Engineer: This site mixes exposed hydrophobic side chains with charged ones, so a binder must cover greasy surface without burying unpaired charges. The target is a Pseudomonas HEAT repeat domain-containing protein, possibly one domain of it.

Target sequence: MESKSDAHVVAALISIGLNEKDSQWAEKACLLLLESERKSIVTAALEALVQLARDHGKLDRNRVMPVLNSVKRRFPSLTSTVAATLDEMAMAA

Starting minibinder, 93 residues: SRKIRRQIREAVRELLKYHRLANENERIAEKLMADIQAAKAAPDAGSPEGKAKIDMLEDQLAAAVALQLGYRRKKRRLKRRLLRLFRELRRAQ

The two are predicted to dock like this:
């Protein structure tokens, strides 16, 4: 015997799964924050980008790489942090 | 079992709550990204007032990114819990 509530649960899970695929804005937000003049914002954005790579494993490397290279030029003190970010992206890929 | 089914309903409600929060946060973040781009393009972007506006918007966007990562983790944990509960329900039949 199947109940009406079991069918509702399955439909809800399917709906939630489909909506998850549209969550590209967090990558775009991180890239925008990486352009900040404030080192604290750039550092936070690098940390967020690492978490996104761990969570989904799919980042647009063609968009991300030029921005990370710009970060290294603007903030040489973040070079090791950028290298760690690249390592996390490579492991997730 | 009645206890397992109650736990499933509670987990689905919580999952849908975080789904709604994540969708609202997405709308907020999309507006913030547009506002940052507009503030950077404005004639007064380089003035003290323009820079302060950009700083405030960046702080808000960084907070929105951190919230989204938390909501994603909560939803992932709940999806795994639901999978476990469904397996338990099948064994209890």

Analyst: All structures and outcomes here are computed, not measured. Each mutant carries replacements in the binder and is compared with the reference, the best design so far.

Engineer: Asp59, on binder helix 2, forms a salt bridge with target Arg38. What does Asp59 to Ile do?

Analyst: It is predicted to bind far worse, and no reliable complex emerges. Isoleucine cannot pair with arginine, so the lost charge is a likely cause.

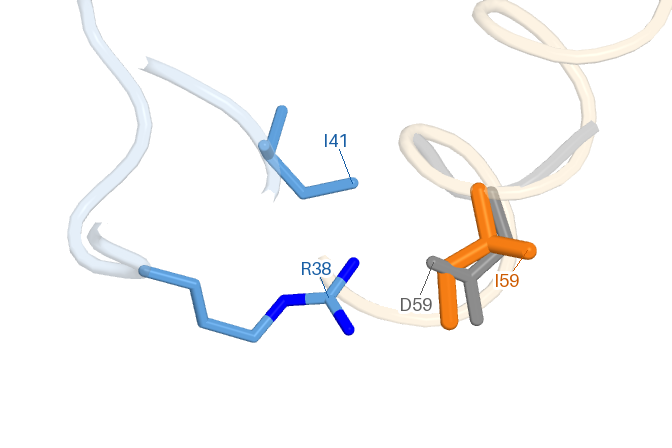
Asp59 to Ile, overlaid on the reference pose by target Arg38 and Ile41, with the old side chain gray, the new orange and target residues blue. Only one of the repeated predictions is pictured each time, with dashes for its possible hydrogen bonds; the text counts only contacts that most of the models share.

Engineer: Leu69, on helix 2, rests against target Ala48, Gln51 and Leu52. What about Leu69 to Tyr?

Analyst: It comes out far behind in the prediction. Tyrosine hydrogen-bonds to Gln51 but loses the other two partners, and binder Arg76 stops packing against target Asp55. The ring is probably too bulky for this spot.

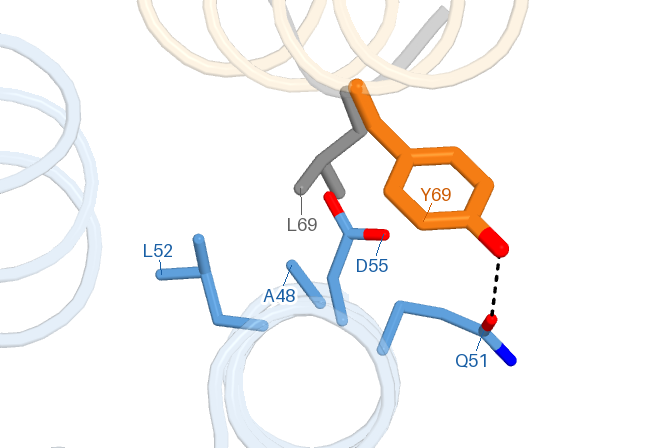
Leu69 to Tyr, with target Ala48, Gln51, Leu52 and Asp55.

Engineer: And Ala29 to Gly with Arg72 to Met? Ala29, on helix 1, touches target Trp25, while Arg72, on helix 2, only grazes target Ser23 and Leu52.

Analyst: This mutant is predicted to bind better and becomes the reference. Met72 settles against target Asp22, Ser23, Leu52 and His56, and binder Lys75 pairs with Asp22. Gly29 hardly reaches Trp25, and binder Met33 loses that ring. Methionine's flexible, uncharged chain plausibly fits the site better, though the two replacements are not separated.

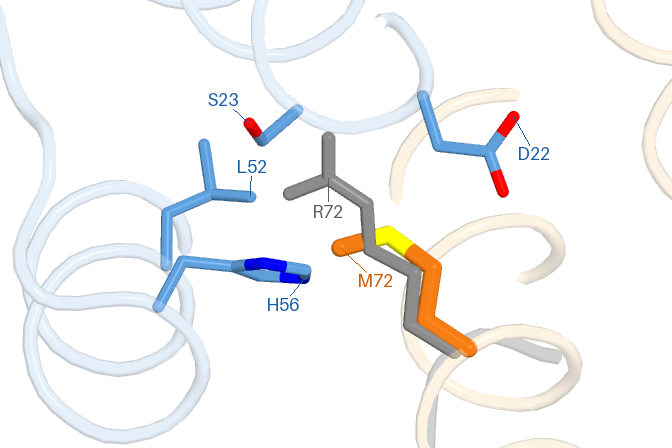
Arg72 to Met, with target Asp22, Ser23, Leu52 and His56.

Engineer: Glu26, on helix 1, lies against target Trp25 and near the like charge of target Asp22. How does Glu26 to Met fare?

Analyst: It comes out ahead in the prediction and is carried forward. Met26 contacts target Lys21, Asp22 and Trp25, with a backbone hydrogen bond to Trp25. Binder Glu30 and Met33 both gain contact with that ring, and Glu30 pairs with target Lys28, although Met72 leaves target Leu52. Trading repulsion for hydrophobic contact probably explains the gain.

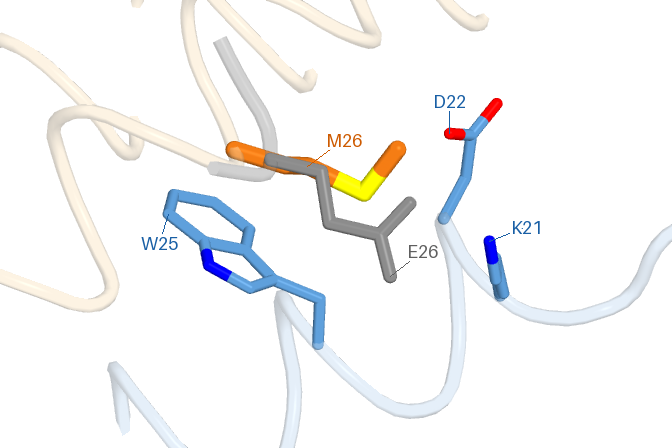
Glu26 to Met, with target Lys21, Asp22 and Trp25.

Engineer: What of Gln37 to Leu with Gly70 to Ser? Gln37, on helix 1, skims target Leu32, and Gly70, on helix 2, has no lasting partner.

Analyst: Predicted binding is about the same, so the reference stays. Neither new side chain engages the target any further, which may be why. Binder Val12 loses target Val9, and binder Glu58 its salt bridge to target Arg38, at no evident cost.

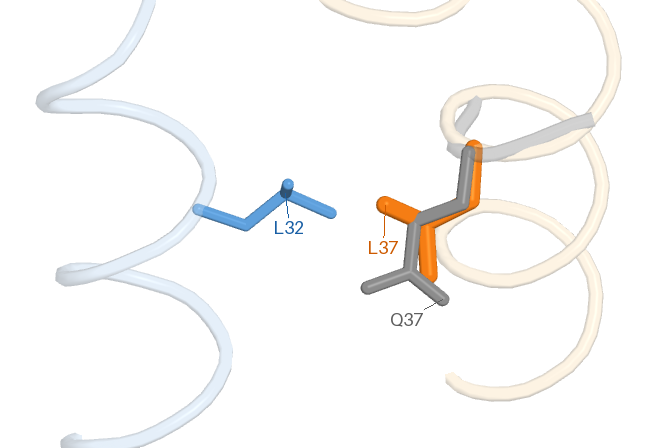
Gln37 to Leu, with target Leu32.

Engineer: Met33, on helix 1, covers target Trp25, Lys28, Ala29 and Leu32, whereas Leu83, on helix 2, makes no consistent contact. What follows from Met33 to Gly with Leu83 to Phe?

Analyst: The prediction is roughly level, and neither is kept. Gly33 only brushes Leu32, and Phe83 finds no partner. Binder Leu16 gains target Ala12 and Glu58 gains target Ile41, perhaps compensating, but the contacts do not really explain why losing so much packing is tolerated.

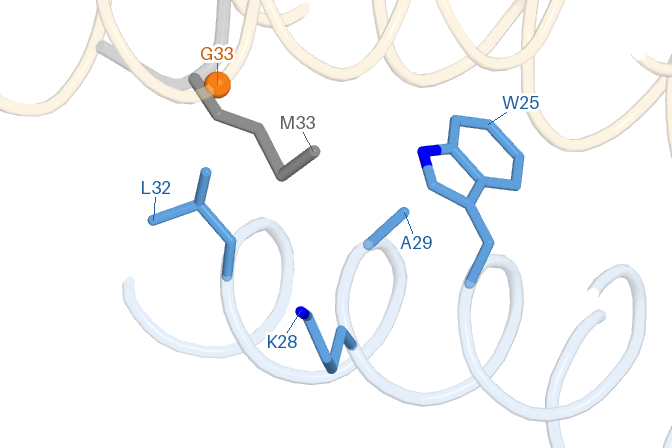
Met33 to Gly, with target Trp25, Lys28, Ala29 and Leu32.

Engineer: How about Ala62 to Val with Met72 to Tyr? Ala62, on helix 2, scarcely reaches target Leu33 and Ile41, and Met72 contacts target Asp22, Ser23 and His56.

Analyst: The pair is predicted to bind worse. Val62 now packs against Leu33 and Ile41, and Tyr72 hydrogen-bonds to the backbone of Asp22 and Ser23. However, binder Val65 loses target Trp25, and Glu30 loses its bridge to target Lys28. The added bulk may shift the binder, with either replacement responsible.

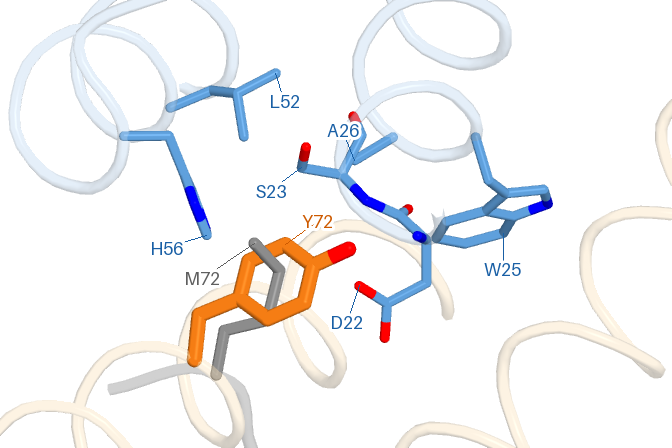
Met72 to Tyr, with target Asp22, Ser23, Ala26, Leu52 and His56.

Engineer: Glu58, on helix 2, touches target Leu33, hydrogen-bonds to target Ser36 and pairs with target Arg38. Asn25, on helix 1, grazes target Trp25. What about Asn25 to Ile with Glu58 to His?

Analyst: That mutant comes out far behind in the prediction. Ile25 stays marginal. His58 lies against target Leu33, Ser36 and Ile41 without either polar link, and binder Asp55 loses its backbone hydrogen bond to Arg38. Disruption of this polar cluster is the likelier cause, though Ile25 cannot be excluded.

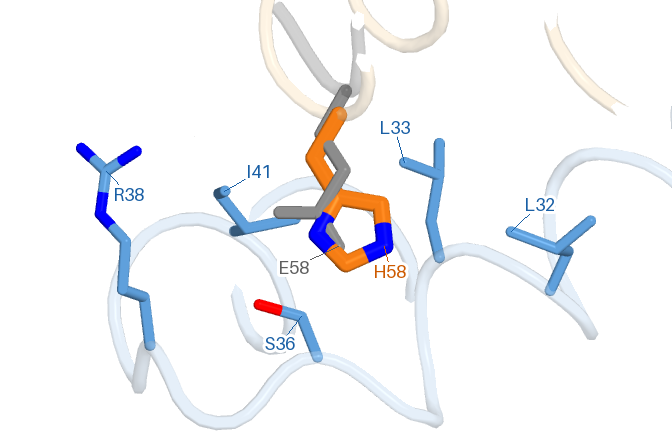
Glu58 to His, with target Leu33, Ser36, Arg38 and Ile41.

Engineer: And Arg5 to Pro with Lys75 to Gln? Arg5, on helix 1, forms salt bridges with target Glu2 and Asp6, and Lys75, on helix 2, with target Asp22.

Analyst: Predicted binding hardly moves, and the reference stands. Those bridges all disappear, as does the hydrogen bond from binder Gln68 to Asp22. They may be exposed enough that water readily substitutes for them.

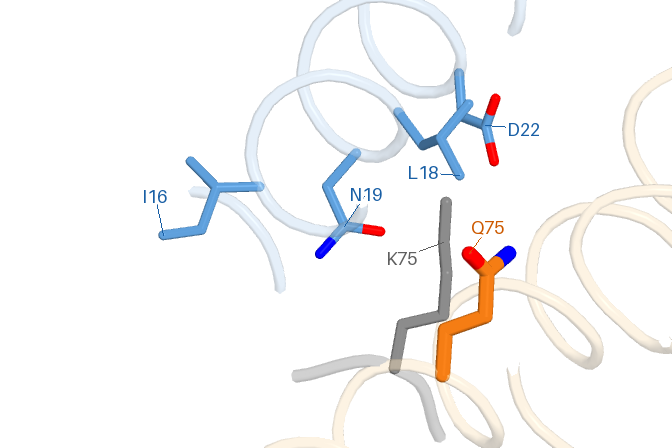
Lys75 to Gln, with target Leu18 and Asp22.

Engineer: On helix 2, Val65 touches target Trp25, and Arg76 forms a salt bridge with target Asp55. What comes of Val65 to Ile with Arg76 to Lys?

Analyst: They come out about even with the reference in the prediction and are not adopted. Ile65 keeps Trp25 and adds target Ala29, Cys30 and Leu33, while Lys76 trades the bridge for a hydrogen bond to the Asp55 backbone. A gain and a loss may cancel, or both may be small.

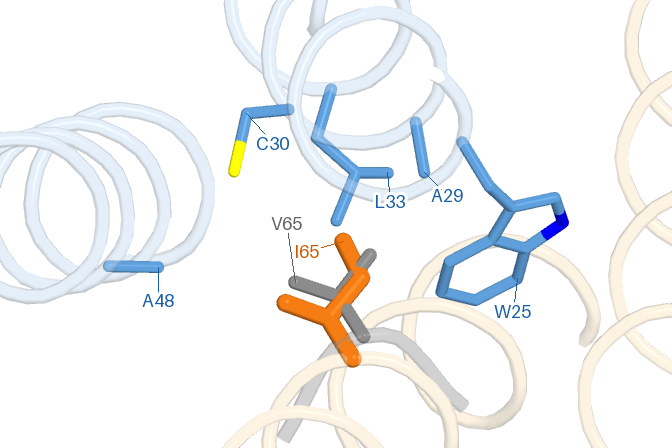
Val65 to Ile, with target Trp25, Ala29, Cys30 and Leu33.

Engineer: Suppose Val65 to Ile comes with Lys79 to Val instead? Val65 touches target Trp25, and Lys79, further along helix 2, sits against target Gly17.

Analyst: This combination is predicted to bind better and becomes the reference. Ile65 makes the same broader contacts, and Val79 meets target Ile14 as well as Gly17. Binder Lys75 gains a hydrogen bond to the backbone of target Ile16, and Arg76 reaches target Leu18. A compact hydrophobic residue seems to suit the surface around Ile14.

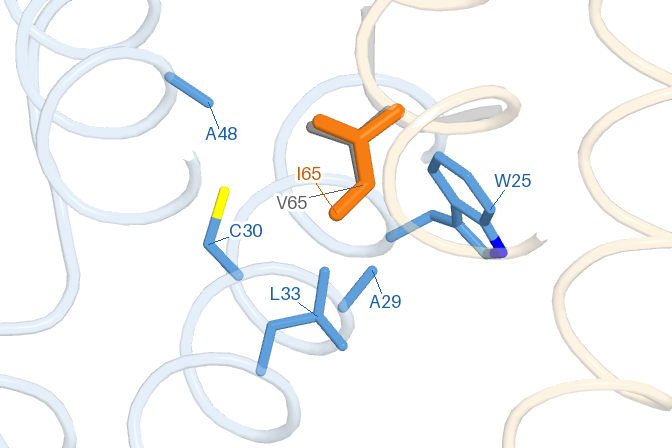
Val65 to Ile, shown beside target Trp25, Ala29, Cys30, Leu33 and Ala48.

Engineer: What about Arg9 to Ala with Ile65 to Val? Arg9, on helix 1, has no stable partner, and Ile65 spans target Trp25, Ala29, Cys30 and Leu33.

Analyst: There is little predicted difference, so the reference keeps Arg9 and Ile65. Ala9 makes no contact, and Val65 retains only Trp25. This suggests Val79 matters more than Ile65 in the preceding gain, although neither is tested alone.

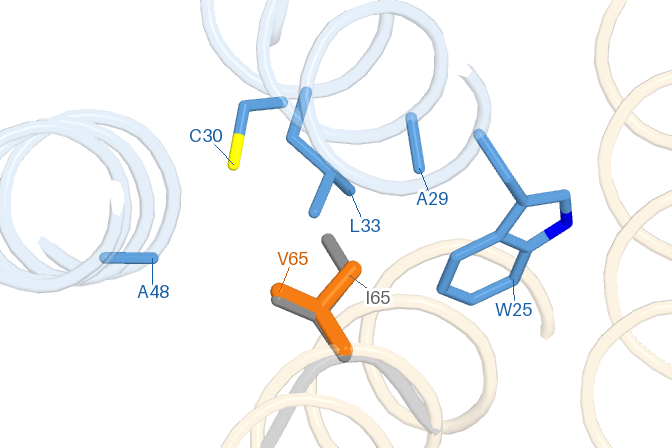
Ile65 to Val, with target Trp25, Ala29, Cys30 and Leu33.

Engineer: With Ile65 on that patch and Leu69 against target Ala48, Gln51 and Leu52, how do Ile65 to Asp and Leu69 to Lys fare together?

Analyst: The mutant is predicted to bind far worse, with no dependable placement on the target. Both replacements put charges against largely nonpolar surface, where shedding water is probably too costly.

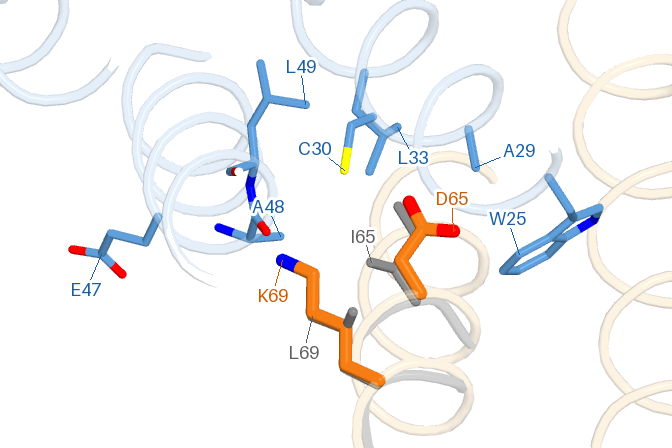
Ile65 to Asp and Leu69 to Lys, overlaid on the reference pose by target Trp25, Ala29, Leu33 and Ala48.

Engineer: And Ile65 to Arg with Arg76 to Lys? Ile65 covers the same patch, while Arg76 touches target Leu18, pairs with target Asp55 and hydrogen-bonds to target His56.

Analyst: It falls far behind in the prediction, and its bound position is uncertain. Since Lys76 is tolerated in an earlier mutant, suspicion falls on Arg65. The patch appears to reject either charge.

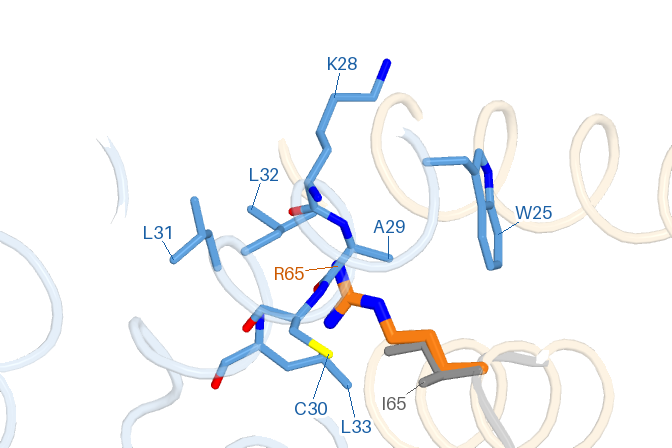
Ile65 to Arg, overlaid on the reference pose by target Trp25, Ala29, Cys30 and Leu33.

Engineer: Glu58 bonds with target Ser36 and Arg38, and Met72 lies against target Asp22, Ser23 and His56. What of Glu58 to Tyr with Met72 to His?

Analyst: Predicted binding is far worse. Tyr58 contacts target Leu32, Leu33, Ser36 and Ile41 but loses both polar links, and binder Asp55 again loses its backbone hydrogen bond to Arg38. His72 makes only glancing contact. Lost charge pairing and lost packing may both contribute.

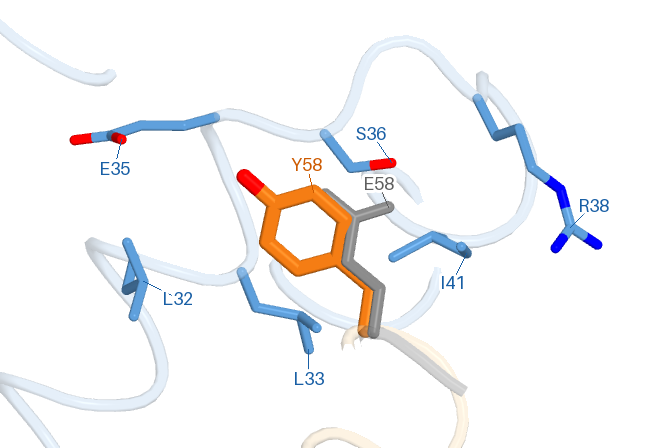
Glu58 to Tyr, with target Leu32, Leu33, Ser36, Arg38 and Ile41.

Engineer: How about Met26 to Arg with Lys75 to Trp? Met26 contacts target Asp22 and Trp25. Lys75 pairs with Asp22, touches target Gly17 and bonds to the backbone of target Ile16.

Analyst: This mutant comes out behind in the prediction. Arg26 bridges to Asp22 and touches target Lys21 and Trp25, but Trp75 merely brushes target Ile14, and binder Leu15 and Leu16 both leave Ile16. The new bridge apparently cannot repay those losses, though the blame cannot be divided.

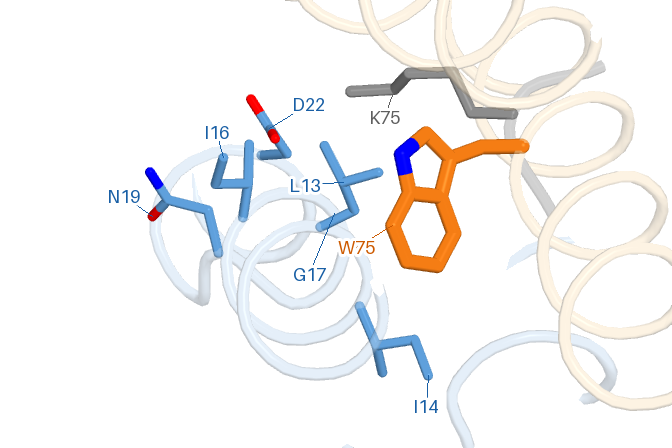
Lys75 to Trp, with target Ile14, Ile16, Gly17 and Asp22.

Engineer: Which design ranks highest overall?

Analyst: The one with Glu26 to Met, Ala29 to Gly, Val65 to Ile, Arg72 to Met and Lys79 to Val. It is predicted to bind far better than the start, with a confidently modelled interface.

Its sequence: SRKIRRQIREAVRELLKYHRLANENMRIGEKLMADIQAAKAAPDAGSPEGKAKIDMLEDQLAAAIALQLGYMRKKRRLVRRLLRLFRELRRAQ

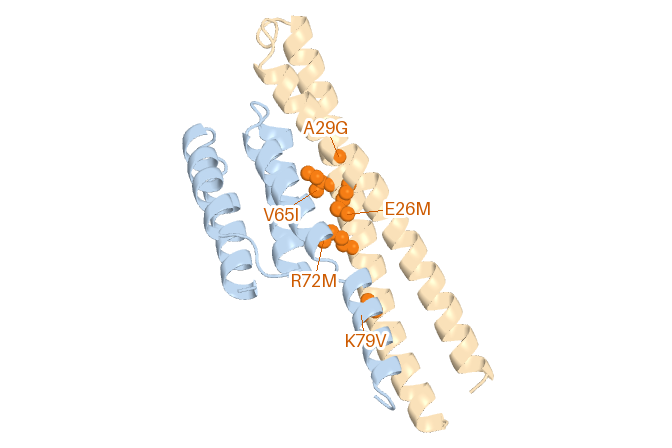
The final complex, with the target pale blue, the binder pale orange and side chains that differ from the start as orange spheres.

Engineer: So what does this target want from a binder?

Analyst: The predictions favor moderately sized hydrophobic side chains along binder helix 2: Ile or Val at 65 against target Trp25, Leu69 against target Ala48 and Leu52, Met72 by target His56, and Val79 by target Ile14. On helix 1, they prefer Met26 to an acid beside target Asp22. They also favor keeping binder Asp55, Glu58 and Asp59 as an acidic cluster around target Arg38.

They disfavor charge at binder position 65 and aromatic rings at 58, 69 and 72, and perhaps 75, though much of that evidence comes from paired replacements. Binder positions 5, 9, 33, 37, 70 and 83 appear more forgiving, and extra contacts alone do not ensure better predicted binding.